The starting design was a nanobody directed at a bacterial DUF6841 domain-containing protein, modelled with all three CDR loops and part of its framework against the target.

Target sequence: MQFDSSISSENAQLIKKTMDLYHKGFIEKNIDEIVTRFSYPTFLIFGNTHKSLDNEGALRNFYSGLIDTLPQDYSYSKVVKSSVKLLDEQNSIVSNIFARYKKDDSEYHRSSALYLLRKDSNEWKIIGLISYELENYIEFT

Starting nanobody: DVQLQESGGGLVQAGGSLRLSCAASGSIDSKFESGWWRQAPGKEREFVARIDDPGPTGLADSVKGRFTISIDSAENTLALQMNRLKPEDTAVYYCFALDWELYWGQGTQVTVSS

Folding the sequences together gives this model.
């Protein structure tokens, strides 16, 4: 079965909407906006550890901790690279590089992550996140 | 549950050096983020340094060029090397680790005399 090009374009826009709302939630420190971009169960993988989360409670704790340890001169974040691969009608991968900036606009932090997304109804939700080394950033063709 | 314990604080004259250590109950290499904050009397807690694993280190502008953060995998500790200390560095220093939750140590006092 081949993808209809109009369906692929529509899915790309819907995936972008999910990722934009997720990113906006972090910038605004709005944990509700962040956790509603996920479907459960979901999983997080970083470093030598991973965890499967059956509900949003543990995810709220994680993002609350991340936000609470932002430096006092943190100002904003940007997605500086983004790559999307639609695997089929219901599954996709997003590869992003995030950068964090101080109030003087200097960059102080950069990281890369892969997001596994699944479509439910007409909404794409994150069901997996892998944080990994920046030099191994994956860009889809 | 992560347990964190700081050590290495004390009294030092301005221009001197101290090395703080933070021991963790689990592998420090496996934390999403770890680092140091400090609190001077009557002031809000302020960021000092962080290290992602894997990833880069970050330092507050006030300590950049004087402090270095590192992980000692052999001893399973997070370290903060503090050089060219100034009286304004006087504070209680807290280590933190972000696993699935945010954990704080109990703090260690650093006092820099003029």
């Amino acid at each position: 079965m081949q993808f209809d090009s109009s369906i692929s374009s529509e899915n790309a826009q819907l995936i972008k909407k999910t990722m934009d709302l997720y990113h906006k939630g972090f910038i605004e420190k709005n944990i509700d906006e962040i956790v509603t971009r996920f479907s459960y169960p979901t999983f997080l993988i970083f470093g030598n550890t991973h965890k499967s989360l059956d509900n949003e409670g543990a995810l709220r704790n994680f993002y609350s901790g991340l936000i609470d340890t932002l430096p006092q001169d943190y100002s904003y974040s940007k997605v500086v690279k983004s790559s999307v691969k639609l695997l089929d009608e219901q599954n996709s991968i997003v590869s992003n590089i995030f950068a964090r900036y101080k109030k003087d606009d200097s960059e102080y932090h950069r990281s890369s992550a892969l997001y596994l997304l699944r479509k439910d109804s007409n909404e794409w939700k994150i069901i997996g996140l892998i944080s990994y080394e920046l030099e191994n950033y994956i860009e889809f063709t | 549950d992560v347990q964190l314990q700081e050590s290495g604080g004390g009294l030092v004259q301005a221009g001197g050096s101290l090395r703080l250590s933070c021991a963790a109950s689990g592998s420090i290499d496996s934390k999403f983020e770890s680092g140091w904050w400090r609190q001077a009397p009557g002031k809000e807690r302020e960021f000092v340094a962080r290290i992602d694993d894997p990833g880069p280190t970050g330092l507050a502008d006030s300590v950049k060029g004087r402090f270095t953060i590192s992980i000692d995998s052999a001893e399973n500790t997070l370290a903060l090397q503090m050089n060219r200390l100034k009286p304004e560095d006087t504070a209680v220093y807290y280590c933190f680790a972000l696993d699935w939750e945010l954990y704080w140590g109990q703090g260690t006092q650093v006092t820099v005399s003029s």

Numbering runs sequentially along each chain, not by an antibody scheme. Every structure and binding effect here was predicted by computer, not measured.

The binder's CDR3 residues Phe96, Leu98 and Leu102 covered a target helix at Gly65, Leu66 and Thr69, while binder Phe32 and Trp100 reached target Phe62 and nearby strands. In CDR2, Arg50 and Asp52 hydrogen-bonded to target His109. From the framework, Phe47 rested on target Pro71 and Asp61 formed a salt bridge with target Lys102.

## Variant 1: D29L

Asp29 in CDR1, which only grazed target Asn48, became leucine. The mutation was predicted to diminish binding and was dropped. No reliable pose emerged, and so faint an original contact explained little.

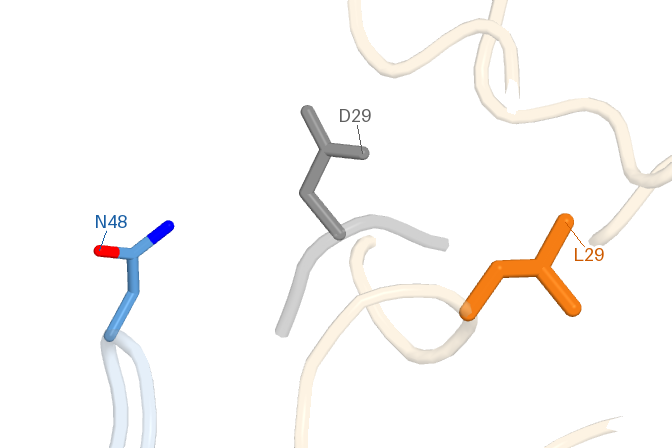
D29L overlaid on the earlier pose near target Asn48, with the old side chain gray, the new one orange and target residues blue. Only one of the repeated predictions is pictured each time, with dashes for its possible hydrogen bonds; some don't hold up in repeat predictions, and the text doesn't count them.

## Variant 2: S30N/P54K

Ser30 in CDR1 had brushed target Asn48 and Thr49, and Pro54 in CDR2 had leaned on target Glu133. Predicted binding diminished with asparagine and lysine in their places, so the starting design stayed. The variant could not be placed with confidence, and neither mutation could be singled out.

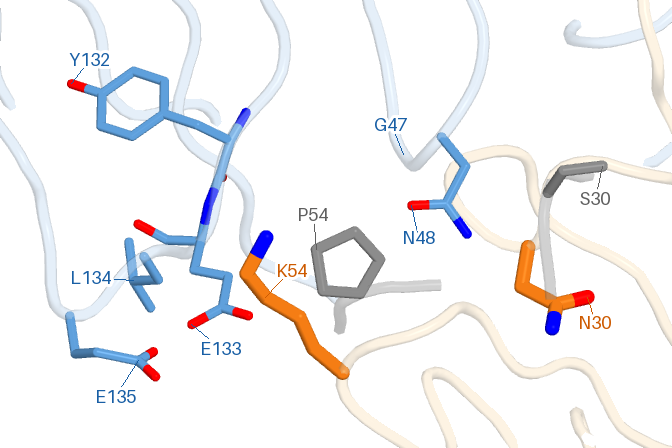
S30N/P54K overlaid on the earlier pose, near target Gly47, Asn48, Tyr132 and Glu133.

## Variant 3: G58Y

Tyrosine replaced Gly58, a CDR2 residue with no lasting target contact. This was predicted to boost binding greatly, and the variant became the best design so far.

The new ring lay against target Pro71 and Tyr108, probably burying surface that glycine, lacking a side chain, had left uncovered. Elsewhere, binder Glu33 gained a hydrogen bond to target Thr69, and binder Asp53 met target Gly47 and bonded to the Asn48 backbone. Binder Trp100 lost contact with target His50.

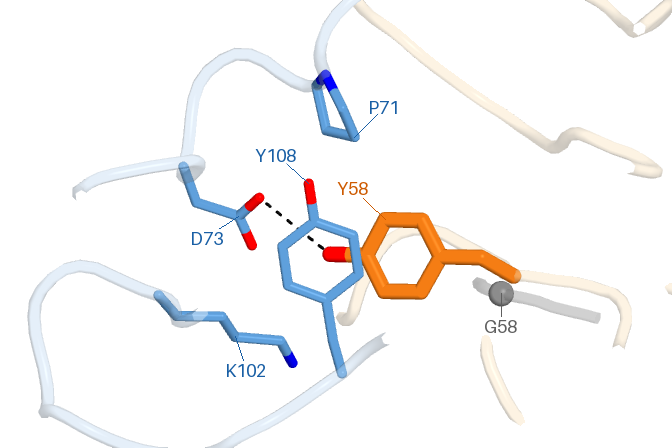
G58Y with target Pro71, Asp73, Lys102 and Tyr108.

## Variant 4: L98V/L102S

Two CDR3 leucines were shortened: Leu98, which sat on target Phe62, Gly65 and Leu66, and Leu102, which sat on Gly65 and Thr69. Relative to the G58Y design, binding was predicted to diminish sharply. The new contacts were uncertain. Glycine leaves a shallow hollow on a helix, and valine and serine may have been too short to fill it.

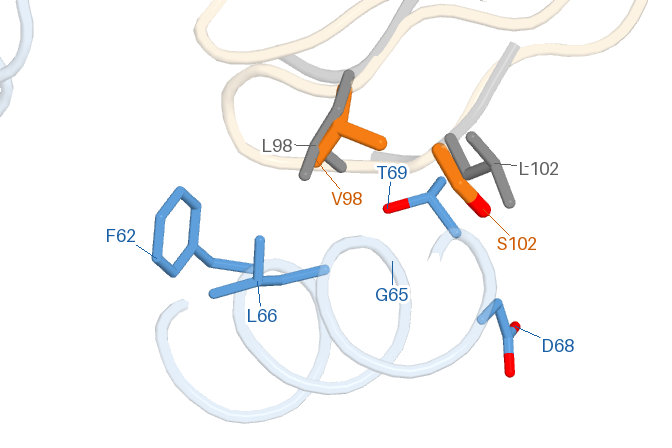
L98V/L102S with target Phe62, Gly65, Leu66 and Thr69.

## Variant 5: D29E/L98A

Binder Asp29, at the edge of target Asn48, was lengthened to glutamate, while binder Leu98, on target Phe62, Gly65 and Leu66, was cut to alanine. The pair greatly diminished predicted binding and was discarded. There was no dependable pose. Lost nonpolar contact with the helix was a plausible cause, though D29E may have contributed.

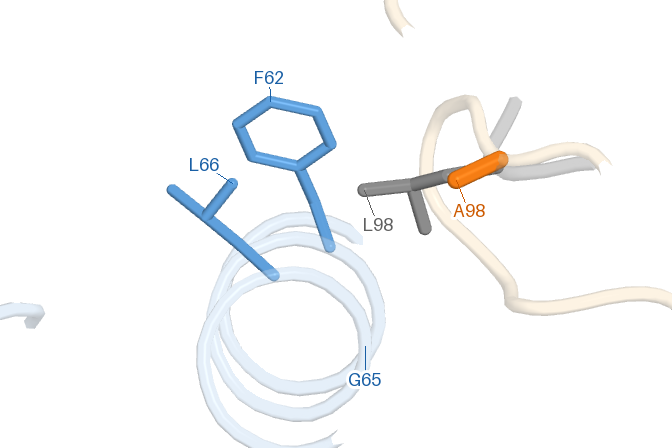
L98A overlaid on the earlier pose, with target Phe62, Gly65 and Leu66.

## Variant 6: F32Y/L98A

Phe32 in CDR1, whose ring met target Phe46 and Phe62, gained a hydroxyl, and binder Leu98 on the target helix again became alanine. Modelled binding diminished steeply, leaving the G58Y design in place. The binder found no convincing position. Sharing L98A with the previous variant cast suspicion on that mutation without isolating it.

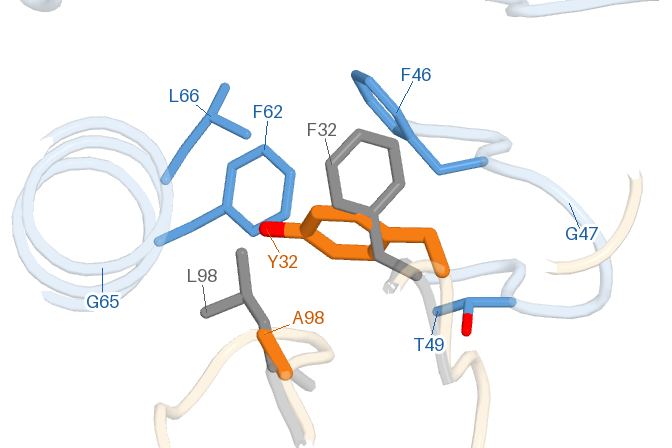
F32Y/L98A overlaid on the earlier pose, with target Phe46, Phe62, Gly65 and Leu66.

## Variant 7: F96R/L102Y

In CDR3, arginine replaced Phe96, which touched target Thr69, and tyrosine replaced Leu102, which touched Gly65 and Thr69. Together they were predicted to diminish binding severely and were not kept. The pose was unresolved, but a charge and a bulkier ring may both have fitted poorly against this uncharged patch.

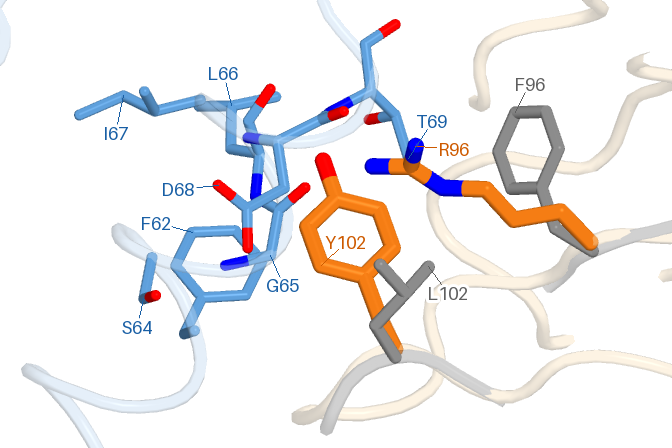
F96R/L102Y overlaid on the earlier pose, beside target Gly65, Asp68 and Thr69.

## Variant 8: P56G/L102F

Pro56 in CDR2, without a persistent target contact, became glycine, and binder Leu102, over target Gly65 and Thr69, became phenylalanine. Predicted binding was much diminished, and the pair was set aside. No trustworthy contacts could be read. The ring may have crowded the helix, or glycine may have loosened a loop that proline had stiffened.

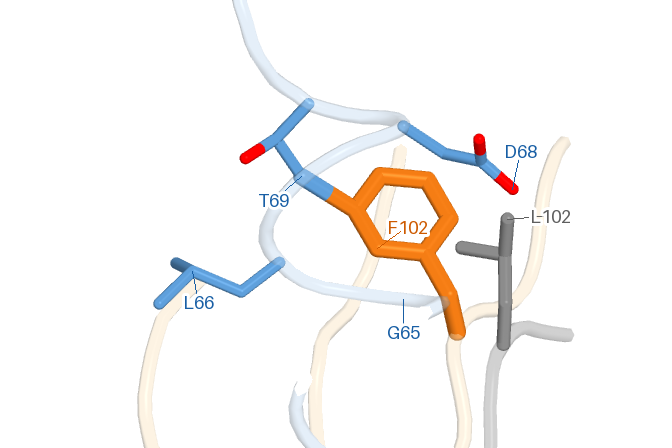
L102F with target Gly65, Leu66, Asp68 and Thr69.

## Variant 9: S30D/P54F

In the G58Y design, binder Ser30 made a backbone hydrogen bond with target Thr49, and binder Pro54 contacted target Gly47, Ser131 and Tyr132. Changing them to aspartate and phenylalanine was predicted to boost binding, and both mutations joined the best design so far.

Phe54 kept proline's partners and added target Glu133, whereas Asp30 only skimmed target Asn48 and Thr49. Binder Trp37 gained target Leu70, Trp100 traded target Leu53 for Phe46, and Asp53 moved its hydrogen bond to the target's Gly47 backbone. Binder Asp99 lost a salt bridge with target Lys51. Broader coverage by the ring may have helped, but the two mutations were not tested separately.

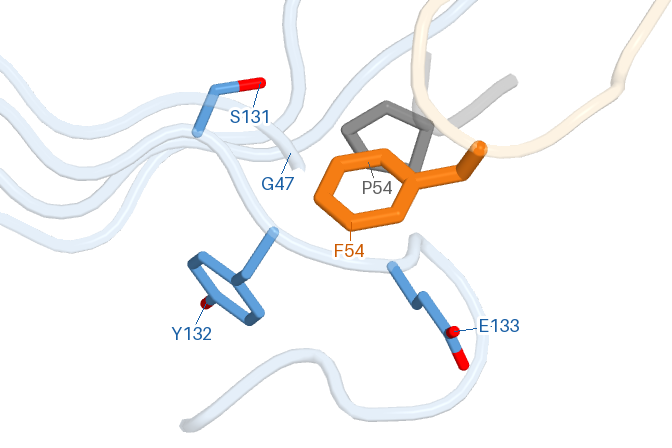
P54F with target Gly47, Ser131, Tyr132 and Glu133.

## Variant 10: D53P/L102Y

Proline replaced binder Asp53, which bonded to the target's Gly47 backbone, and tyrosine replaced binder Leu102 on target Gly65 and Thr69. The prediction was for strongly diminished binding, so neither was carried forward. Placement was unreliable. Proline cannot make aspartate's side-chain hydrogen bonds, and a ring at 102 may again have been too bulky.

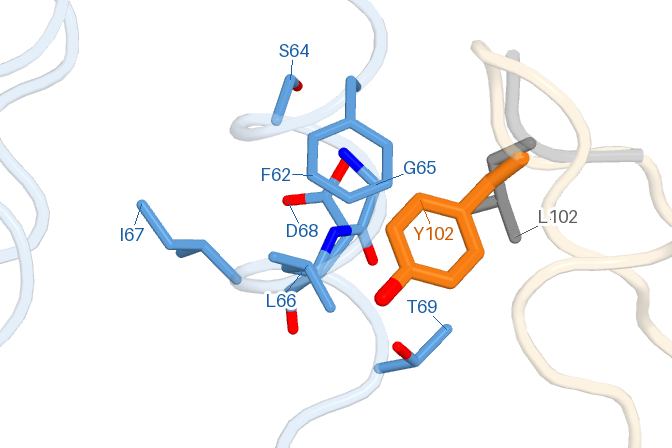
L102Y overlaid on the earlier pose, beside target Gly65, Asp68 and Thr69.

## Variant 11: K31M/D53E

Lys31 in CDR1, which had no stable target partner, became methionine, and binder Asp53, bonded to the target's Gly47 backbone, became glutamate. The combination boosted predicted binding and took over as the best design so far.

Glu53 kept that bond, added another to target Ser131 and lay against Phe46 and Gly47. Met31 only brushed target Phe46. Binder Asp52 lost its bond to target His109, and Phe54 its contact with target Gly47. Glutamate's extra carbon plausibly let it bridge two target segments, although a share for K31M could not be excluded.

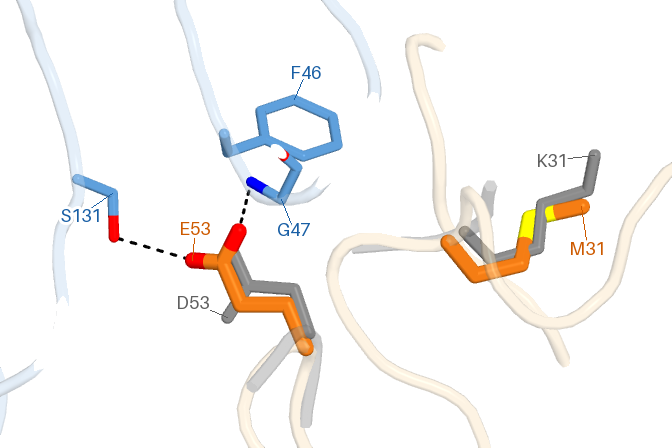
K31M/D53E with target Phe46, Gly47 and Ser131.

## Variant 12: D52N

Binder Asp52, now in marginal contact with target His109, became asparagine. Predicted binding was essentially unchanged, and aspartate stayed. Asn52 touched the histidine just as lightly, suggesting that the charge mattered little here.

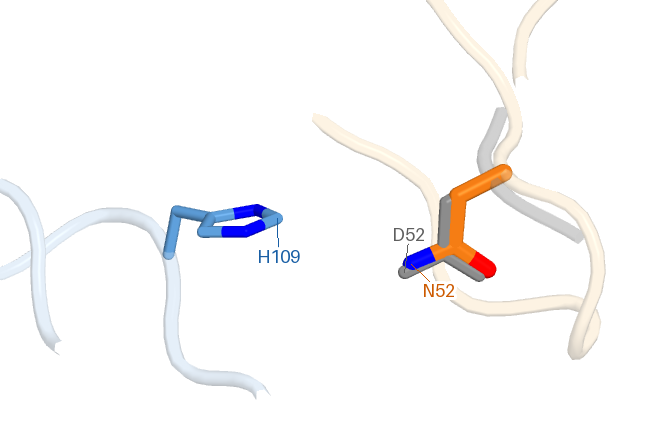
D52N with target His109.

## Variant 13: F32K

Lysine replaced binder Phe32, which nestled against target Phe46, Phe62 and Leu66. Binding was predicted to stay about level, so phenylalanine was retained.

Lys32 still met both target rings and, though it missed Leu66, hydrogen-bonded to Ser131. Binder Asp52 regained its bond to target His109, Leu98 lost target Phe62, and Lys64 approached the like-charged target Lys102. Lysine's carbon chain probably stood in for part of the ring, with the new bonds offsetting the losses.

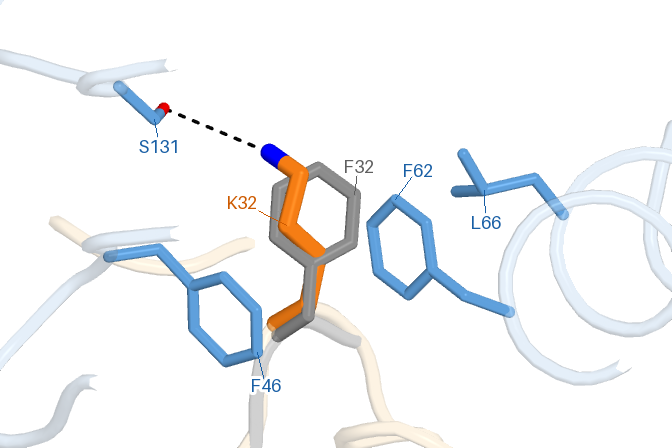
F32K with target Phe46, Phe62, Leu66 and Ser131.

## Variant 14: F96R/L98K

Positive charges replaced binder Phe96, on target Thr69, and binder Leu98, on target Phe62, Gly65 and Leu66. This heavily diminished computed binding, and the variant was dropped. No pose was well supported. Burying two charges against a largely nonpolar helix face would likely be costly.

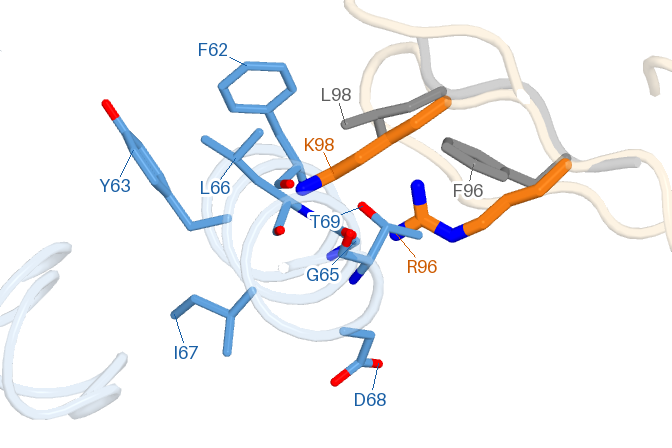
F96R/L98K overlaid on the earlier pose, with target Phe62, Gly65, Leu66 and Thr69.

## Variant 15: Y58W/F96P

Binder Tyr58, against target Pro71, Lys102 and Tyr108, became tryptophan, and binder Phe96, against target Thr69, became proline. The pair was predicted to diminish binding greatly and was not adopted.

Trp58 kept the same partners, but Pro96 no longer held any consistent contact. Binder Glu53 lost its bond to the target's Gly47 backbone, while Trp100 gained contact with target Phe62. Proline seemed the likelier cause, since it removed a ring and could distort the base of CDR3, but its effect was not isolated.

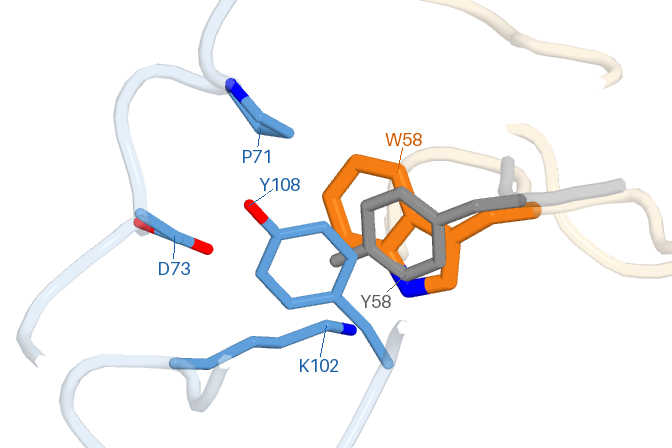
Y58W with target Pro71, Asp73, Lys102 and Tyr108.

## The final design

Variant 11 was the best overall, carrying S30D/K31M/D53E/P54F/G58Y. These mutations were predicted to boost binding greatly over the start, and the interface was modelled with confidence.

Final nanobody: DVQLQESGGGLVQAGGSLRLSCAASGSIDDMFESGWWRQAPGKEREFVARIDEFGPTYLADSVKGRFTISIDSAENTLALQMNRLKPEDTAVYYCFALDWELYWGQGTQVTVSS

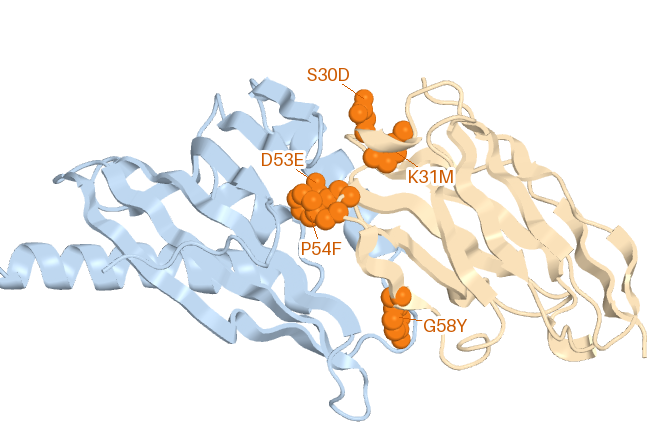
The final complex, with the target pale blue, the binder pale orange and side chains that differ from the start as orange spheres.

## What this target wants

The predictions favored nonpolar CDR3 cover for the target helix from Phe62 to Thr69, supplied by binder Phe96, Leu98 and Leu102. Every variant that altered these positions fared far worse, though always as a double mutation. That argued against short or charged residues at 98, arginine or proline at 96, and serine or rings at 102.

In CDR2, the clearest preference was for tyrosine at 58, against target Pro71 and Tyr108. Glutamate at 53, reaching target Gly47 and Ser131, and phenylalanine at 54, over Ser131 to Glu133, were each favored alongside a CDR1 mutation. Binder position 52 tolerated asparagine and position 32 lysine, whereas leucine at 29 was disfavored. Binder Trp37, Phe47, Arg50, Asp61 and Trp100 contacted the target in both the starting and final models, but were never varied, so their best side chains remained unknown.